Engineer: A histidine sits on a beta strand at the site in question on our target, trehalose 6-phosphate phosphatase from Phyllobacterium.

The target sequence is: MKPEIKDVLPTDLRAWALFLDIDGTLIDLAPTPNGIIVPEVLPEHLSSLYKQLDGAMALVTGRSIESADAMFAPFQFPIAGMHGSEVRDGVGHQATKLIDRLALDEARQELEKLTLRWPQTIIEDKGLAIAVHYRQVPEAERAVQATLSTIHSKLGDGWKLQSGKMVVELLPSGTDKGSAIADFMSTAPYKGRRPLAIGDDLTDEAMFRFVNGSNGRSVRVGTPLFQSDAQYEVNSANDVRSWIAALANSSG

The starting minibinder, which receives every edit, is: MRKWRDAYLVVLVKINGKTYVVIVYLINGQWWVEVPLPPGEKPPAEEIIEYIKKKKAELERER

The two are predicted to dock like this:
């Protein structure tokens, strides 16, 4: 039986700590990372929800904190960016992993050779990580994965590969979206609440697994092409935005 | 998120005549770097990161 959205997404947030992915969850995906459109009302609706949660909300994203802040200006929320490799709390303390930039520069040079054969691949240098997008040339998937696997074998255990929707990313190991949520949940105002995680991609599976083991609720946006650990699903990012809008408007 | 009391190392770094407090956390064997500043201010991140990388290398050689 497919539950209605009211049975999946709570209307009373007082017992919940909310963790939200951005791309594909709050906003619709675009053909390129920079082609997304942020609905005009969404930042204010998120700010209202943050207040209703007494601060027990965080964004959990593969984007940098800087990129997310630009999307939701003028508001800044607690956030784990770069899949947990940079984090900012509710009072604005921000920390980032110390990484070997020379290793990433070498990886980028090798990946640039890939674009000679596959010109429609997009290399995104995020500062702490490098992502290779192949949505515009799906045939490149094996070459992208093989090239990044070779790079990873040279770099060693301080780095990991993370697959997403038509993207493979090389990033620092030791954190993921699940460990990021665990860190938030260890302190106020999250501690003692039930975690609710909403996401749409393979990178969100780590946070679903965490909340499932923590008496929480995991919600996937869209029907997965793989087996998902999410307990529930909703159809689209628009469903998530409509839920947020309803909560934001009912309080005000 | 860690507070000052959980710091592994606190370093004063002088860049272009200005002194920055740099807090280093050690979490699961990884160094994490924070530069506390007023909202809206940004540190010279690249110079600070390079200083901290050099400091890490020096400490690892002395062991």
């Amino acid at each position: 039986m497919k539950p209605e959205i009211k049975d999946v997404l709570p209307t009373d947030l007082r017992a919940w700590a909310l963790f939200l992915d951005i791309d594909g969850t709050l906003i619709d995906l675009a053909p390129t990372p920079n082609g997304i459109i942020v609905p005009e009302v969404l930042p204010e609706h998120l700010s209202s929800l943050y207040k209703q949660l007494d601060g027990a909300m965080a964004l959990v994203t593969g984007r940098s904190i800087e990129s997310a802040d630009a999307m939701f200006a003028p508001f800044q929320f607690p956030i784990a960016g770069m899949h947990g490799s940079e984090v900012r709390d509710g009072v604005g303390h921000q920390a980032t992993k110390l990484i070997d930039r020379l290793a990433l520069d070498e990886a980028r040079q090798e990946l640039e050779k890939l674009t000679l054969r596959w010109p429609q691949t997009i290399i995104e240098d995020k500062g702490l990580a490098i992502a290779v997008h192949y949505r515009q040339v799906p045939e490149a998937e094996r070459a992208v994965q093989a090239t990044l696997s070779t790079i990873h074998s040279k770099l060693g255990d301080g780095w990991k590969l993370q697959s997403g929707k038509m993207v493979v990313e090389l990033l620092p190991s030791g954190t993921d979206k699940g460990s990021a949520i665990a860190d938030f949940m260890s302190t106020a105002p999250y501690k003692g609440r039930r975690p609710l995680a909403i996401g749409d991609d393979l990178t969100d599976e780590a946070m679903f697994r965490f909340v499932n083991g923590s008496n929480g609720r995991s919600v996937r946006v869209g029907t997965p092409l793989f087996q998902s650990d999410a307990q529930y699903e909703v159809n689209s990012a628009n469903d998530v935005r409509s839920w947020i809008a309803a909560l934001a408007n009912s309080s005000g | 998120m860690r507070k000052w009391r959980d710091a592994y190392l606190v370093v004063l770094v002088k860049i272009n005549g200005k002194t920055y407090v740099v807090i280093v956390y050690l979490i699961n064997g990884q160094w994490w770097v924070e530069v506390p500043l007023p909202p809206g201010e940004k540190p010279p991140a690249e110079e600070i990161i390079e200083y901290i990388k050099k400091k890490k290398a020096e400490l690892e050689r002395e062991r």

Analyst: Every structure and effect on binding here is computed, not measured. The starting design has no reliable placement on the target.

Engineer: The first trial is W to D at position 31, in the binder's third strand. Which way does affinity shift?

Analyst: Downward, by prediction, so the edit is dropped. Neither version docks convincingly, leaving no contacts to explain it.

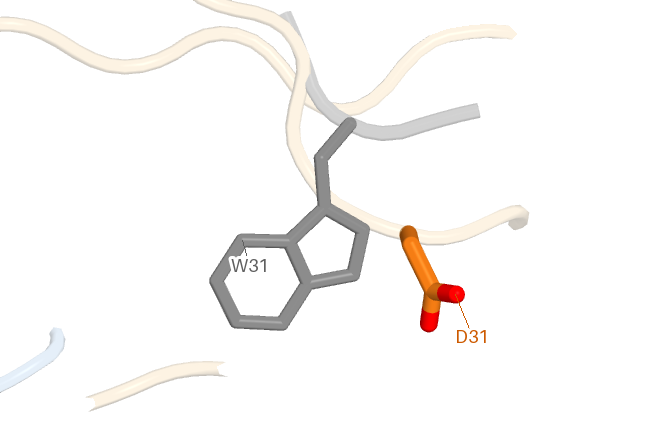
W to D at position 31, with the old binder laid onto the new pose, the old side chain gray, the new one orange, and no target residue (otherwise blue) near enough to draw. These views use one predicted model apiece and draw its polar contacts as dashes; the description keeps to bonds found in a majority of the models.

Engineer: Do W to I at position 32 and E to L at position 34, in that strand, plus E to K at position 46, in the helix, strengthen or weaken binding?

Analyst: They are predicted to weaken it. The placement stays uncertain, and we keep the start.

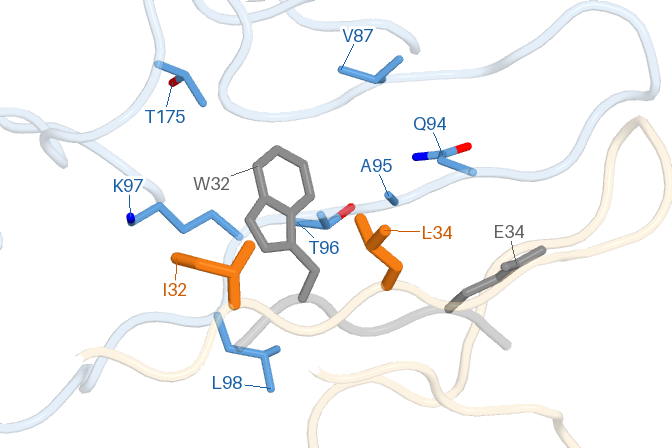
W to I at position 32 and E to L at position 34, with target V87, Q94 through L98 and T175.

Engineer: Should we avoid combining V to K at position 33, E to D at position 34 and, in a loop, K to R at position 42?

Analyst: Yes, predicted binding drops. Again there is no dependable interface to interpret.

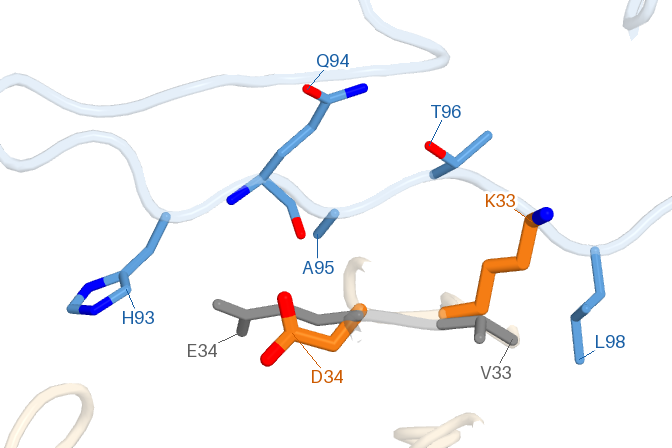
V to K at position 33 and E to D at position 34, with target H93 through T96 and L98.

Engineer: Where does affinity go with W to T at position 31, W to I at position 32 and the loop edit P to I at position 43?

Analyst: It is expected to fall. The binder still finds no settled position, so the start remains the best design so far.

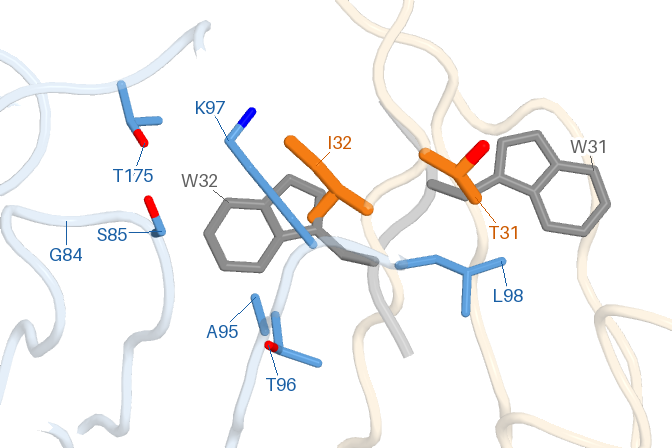
W to T at position 31 and W to I at position 32, with target S85, A95 through L98 and T175.

Engineer: Is binding stronger or weaker with W to D at position 31, L to G at position 37 and A to M at position 45?

Analyst: Far stronger, by prediction, and all three carry forward. A defined pose appears, with binder D31 lying against target L98 and their backbones hydrogen bonded. The binder's loop G37 grazes target V91, G92 and H93, and its helix M45 grazes target Q94 and T96. D31 alone did worse, so the gain seems to need one or both companions. Glycine may let the loop turn, and methionine offers more reach.

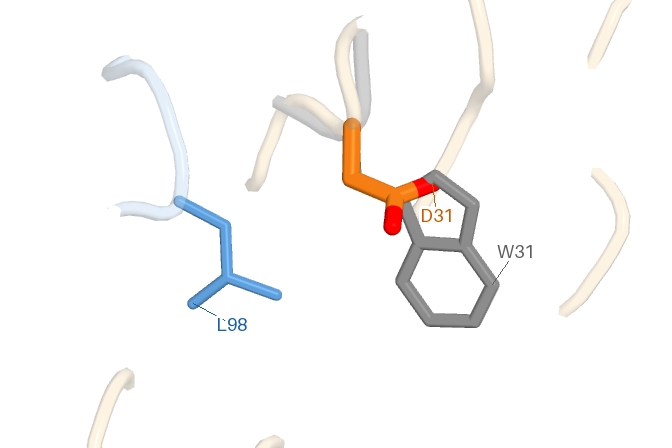
W to D at position 31, with target L98.

Engineer: Should P to I at position 43 be avoided on its own?

Analyst: No, it boosts predicted binding and stays. Proline skims target Q94, while isoleucine also reaches target G92. Binder M1 gains packing against target R88, and binder E34 loses a hydrogen bond to target H93. These mixed changes don't clearly explain the gain.

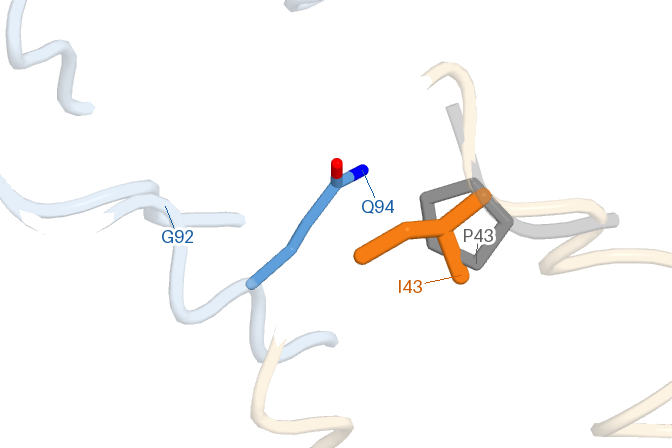
P to I at position 43, with target G92 and Q94.

Engineer: Which way does P to L at position 36, in the third strand, move affinity?

Analyst: Upward, as modelled, so it carries forward. Both residues rest against target H93, but leucine may suit a strand better because proline constrains the backbone. Binder K42 also gains a salt bridge to target E66, while binder M1 leaves target R88.

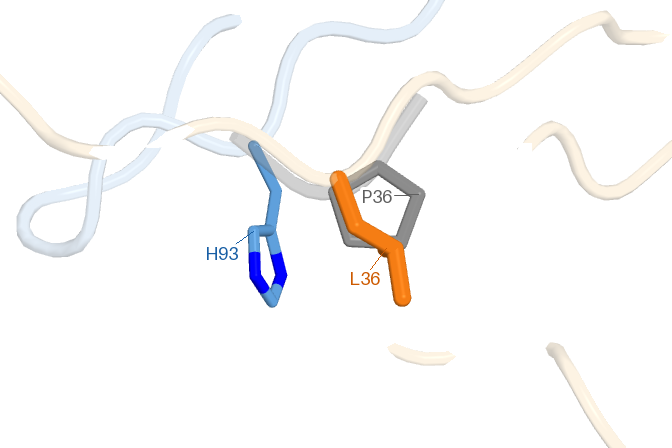
P to L at position 36, with target H93.

Engineer: Do the loop edits M to L at position 1, W to D at position 4 and K to R at position 42 strengthen or weaken binding?

Analyst: Neither; predicted binding stays about the same, and none is kept. Binder position 1 retains target V87 but trades target D183 and F184 for D89 and A95. Position 4 loses its packing against target H93, and the salt bridge persists. The changes may offset one another or matter little.

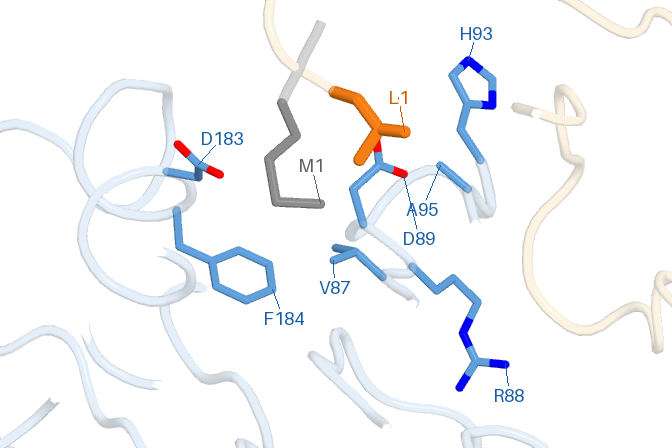
M to L at position 1, with target V87, D89, A95, D183 and F184.

Engineer: Should K to R at position 42 alone be avoided?

Analyst: Not necessarily; it is predicted to be neutral. Either positive side chain pairs with target E66, and lysine stays.

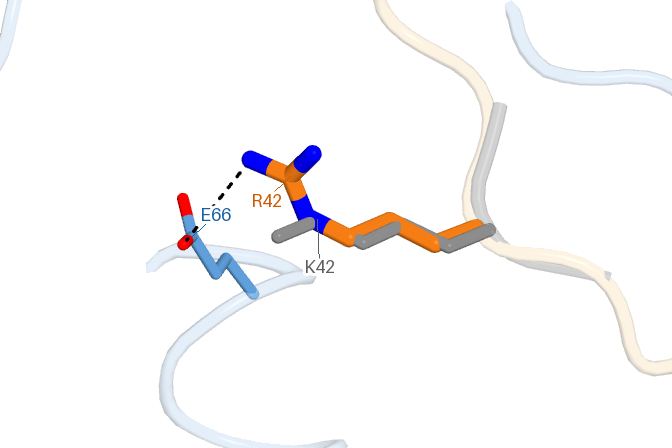
K to R at position 42, with target E66.

Engineer: How does affinity shift with R to F at position 2, V to K at position 21 and L to Y at position 36?

Analyst: Sharply downward, by prediction, so all are dropped. Binder F2 packs against target D89 and H93, which arginine only brushed, and binder Y36 keeps leucine's contact with H93. Position 21, in the second strand, has no stable target contact either way. However, binder P39 loses target V91, and the salt bridge goes. Lysine might disturb the fold, or tyrosine might displace the loop, but neither is isolated.

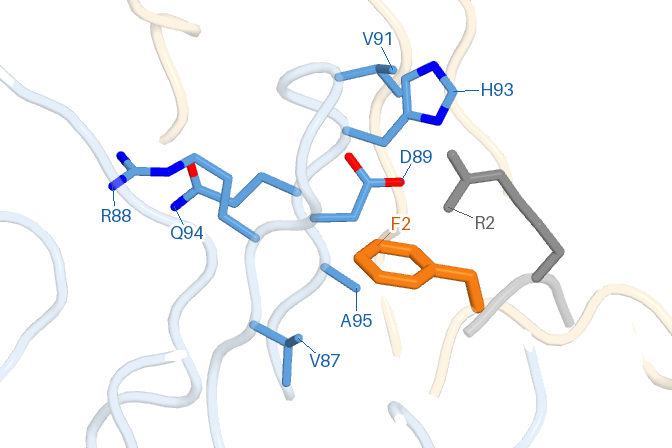
R to F at position 2, with target V87, D89, H93 and A95.

Engineer: Does W to V at position 32 strengthen or weaken binding?

Analyst: It is predicted to weaken it, so tryptophan stays. The large ring covers target S85, A95, T96 and K97, whereas valine loses S85 and hardly reaches the rest. This patch probably needs a broad side chain.

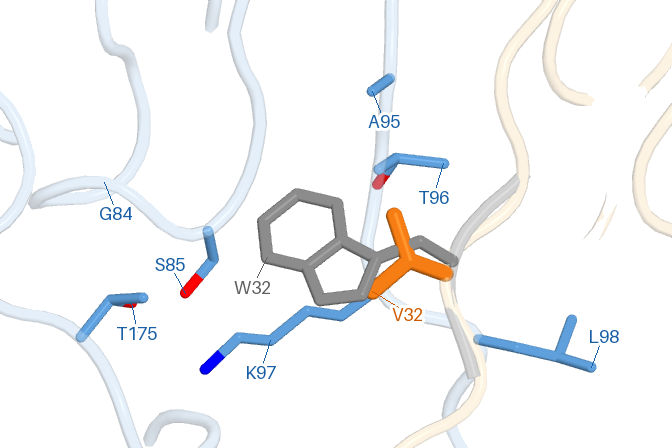
W to V at position 32, with target S85 and A95 through L98.

Engineer: Is K to E at position 53, in the helix, one to avoid?

Analyst: Not necessarily; computed binding is about level, though the edit isn't kept. Glutamate loses lysine's hydrogen bond to the target's I99 backbone but still lies against target L98. That suggests neither the bond nor the positive charge is essential.

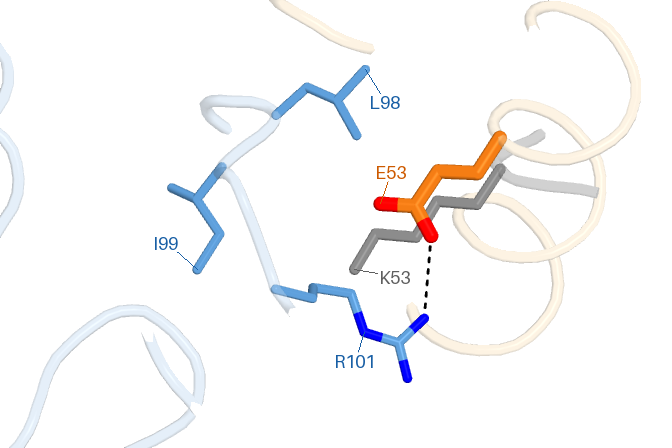
K to E at position 53, with target L98, I99 and R101.

Engineer: Which direction does affinity take with the loop edits R to F at position 2, R to K at position 5 and P to D at position 38?

Analyst: It is expected to rise, making this the best design so far. Where arginine skimmed target D89, V91 and H93, binder F2 settles on target V87 and A95. Position 5 still has no lasting contact, and position 38 still grazes target V91 and G92. Binder G37 gains a backbone hydrogen bond with target G92, while the salt bridge to target E66 is lost. Nonpolar packing and longer backbone pairing plausibly help, but F2 also appeared in a much poorer variant and can't take sole credit.

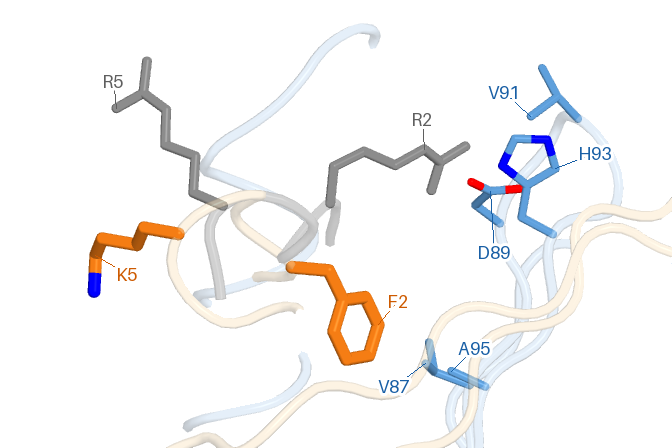
R to F at position 2 and R to K at position 5, with target V87, D89, V91, H93 and A95.

Engineer: Do M to V at position 1, G to S at position 40 and M to H at position 45 make binding stronger or weaker?

Analyst: Much weaker, as modelled, and none stays. Position 1 keeps target D183, and loop position 40 loses a faint contact with target Q76. Binder M45 packed against target Q94 and T96; histidine keeps Q94 and hydrogen bonds to it, but leaves T96. Binder I49 loses T96 too, binder G37 switches its hydrogen bond from target G92 to H93, and binder W32 gains target T175. Poorer helix packing is a plausible cause, though the edits aren't separated.

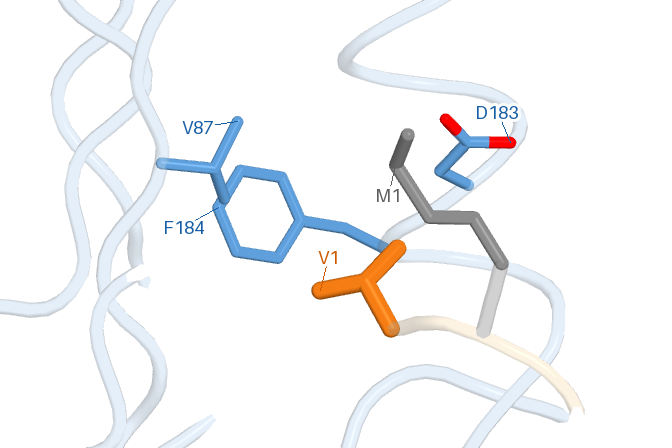
M to V at position 1, with target V87, D183 and F184.

Engineer: Should we avoid D to T at position 31 together with I to R at position 43 and K to M at position 56?

Analyst: Yes, predicted binding drops. Binder T31 preserves aspartate's contacts with target L98, and binder R43 replaces light contacts with a hydrogen bond to the target's G92 backbone. But helix position 56 leaves L98, and binder Q30 and G37 lose their bonds to target L98 and G92, respectively. Binder E34 meets target H93 and nears the similarly charged target D89. Those losses and that repulsion may outweigh the gains.

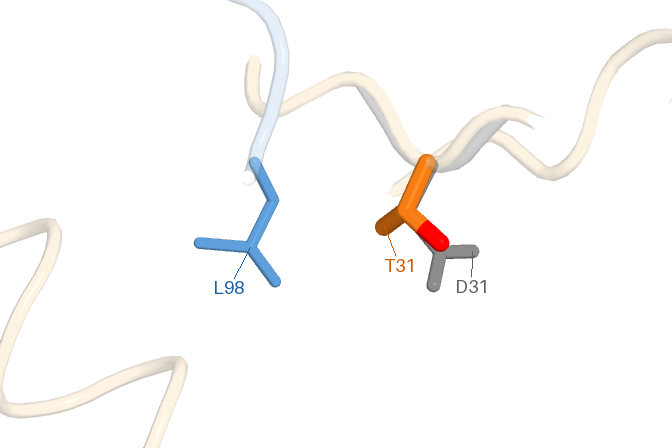
D to T at position 31, with target L98.

Engineer: Which way does D to K at position 38 shift affinity?

Analyst: Neither way, by prediction, so aspartate stays. Both only brush target V91 and G92, which may be why charge matters little. Binder G37 again swaps its bond from target G92 to H93, here without evident cost.

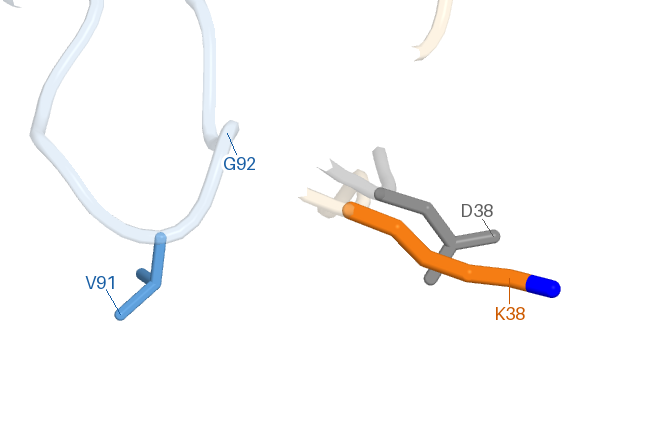
D to K at position 38, with target V91 and G92.

Engineer: Does K to T at position 42 strengthen or weaken binding?

Analyst: Neither; expected binding is about the same, and lysine stays. It now only skims target E66, and threonine skims target Q76, so little seems to be at stake.

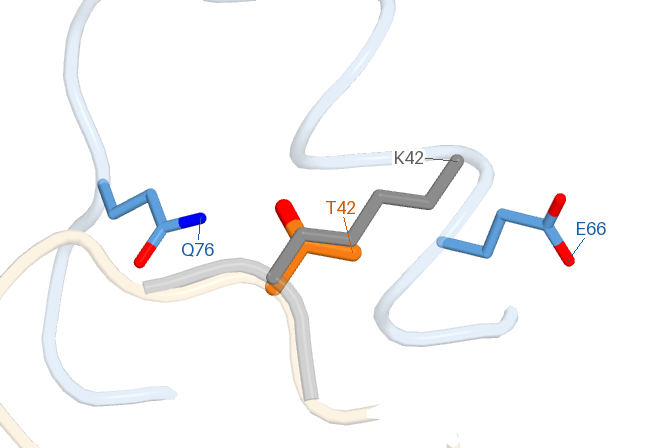
K to T at position 42, with target E66 and Q76.

Engineer: Which design is best overall?

Analyst: The one carrying F2, K5, D31, L36, G37, D38, I43 and M45. Its interface is confidently modelled, and its predicted binding is far better than the start's.

Its sequence is: MFKWKDAYLVVLVKINGKTYVVIVYLINGQDWVEVLGDPGEKIPMEEIIEYIKKKKAELERER

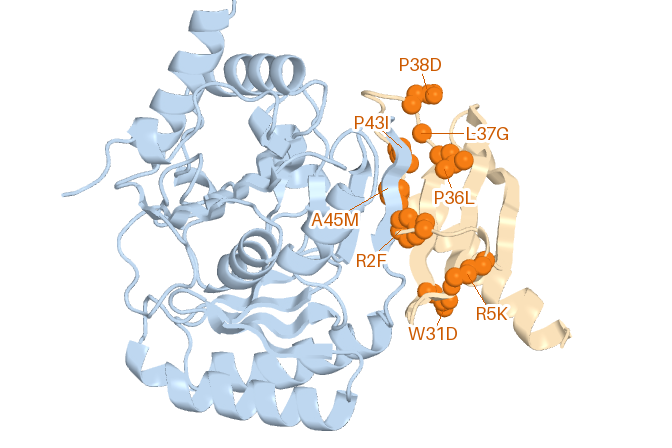
The whole final complex, with the target pale blue, the binder pale orange and side chains that differ from the start as orange spheres.

Engineer: What does this target want from a binder?

Analyst: The predictions favor a strand paired alongside the target's own, with backbone bonds from binder D31, V33, V35 and loop G37 to target L98, T96, Q94 and G92, respectively. Single edits support a broad aromatic at binder position 32, leucine over proline at 36, and isoleucine over proline at 43. Grouped edits suggest, less firmly, glycine at 37, phenylalanine at 2 against target V87 and A95, and a flexible nonpolar side chain at 45, covering target T96 together with binder I49. Binder K53 and K56 add packing around target L98.

Charge looks negotiable at binder positions 38, 42 and 53. The predictions argue against shrinking W32 and, more tentatively, against putting charge at 21, pulling the helix off target T96 and L98, or bringing an acidic side chain near target D89.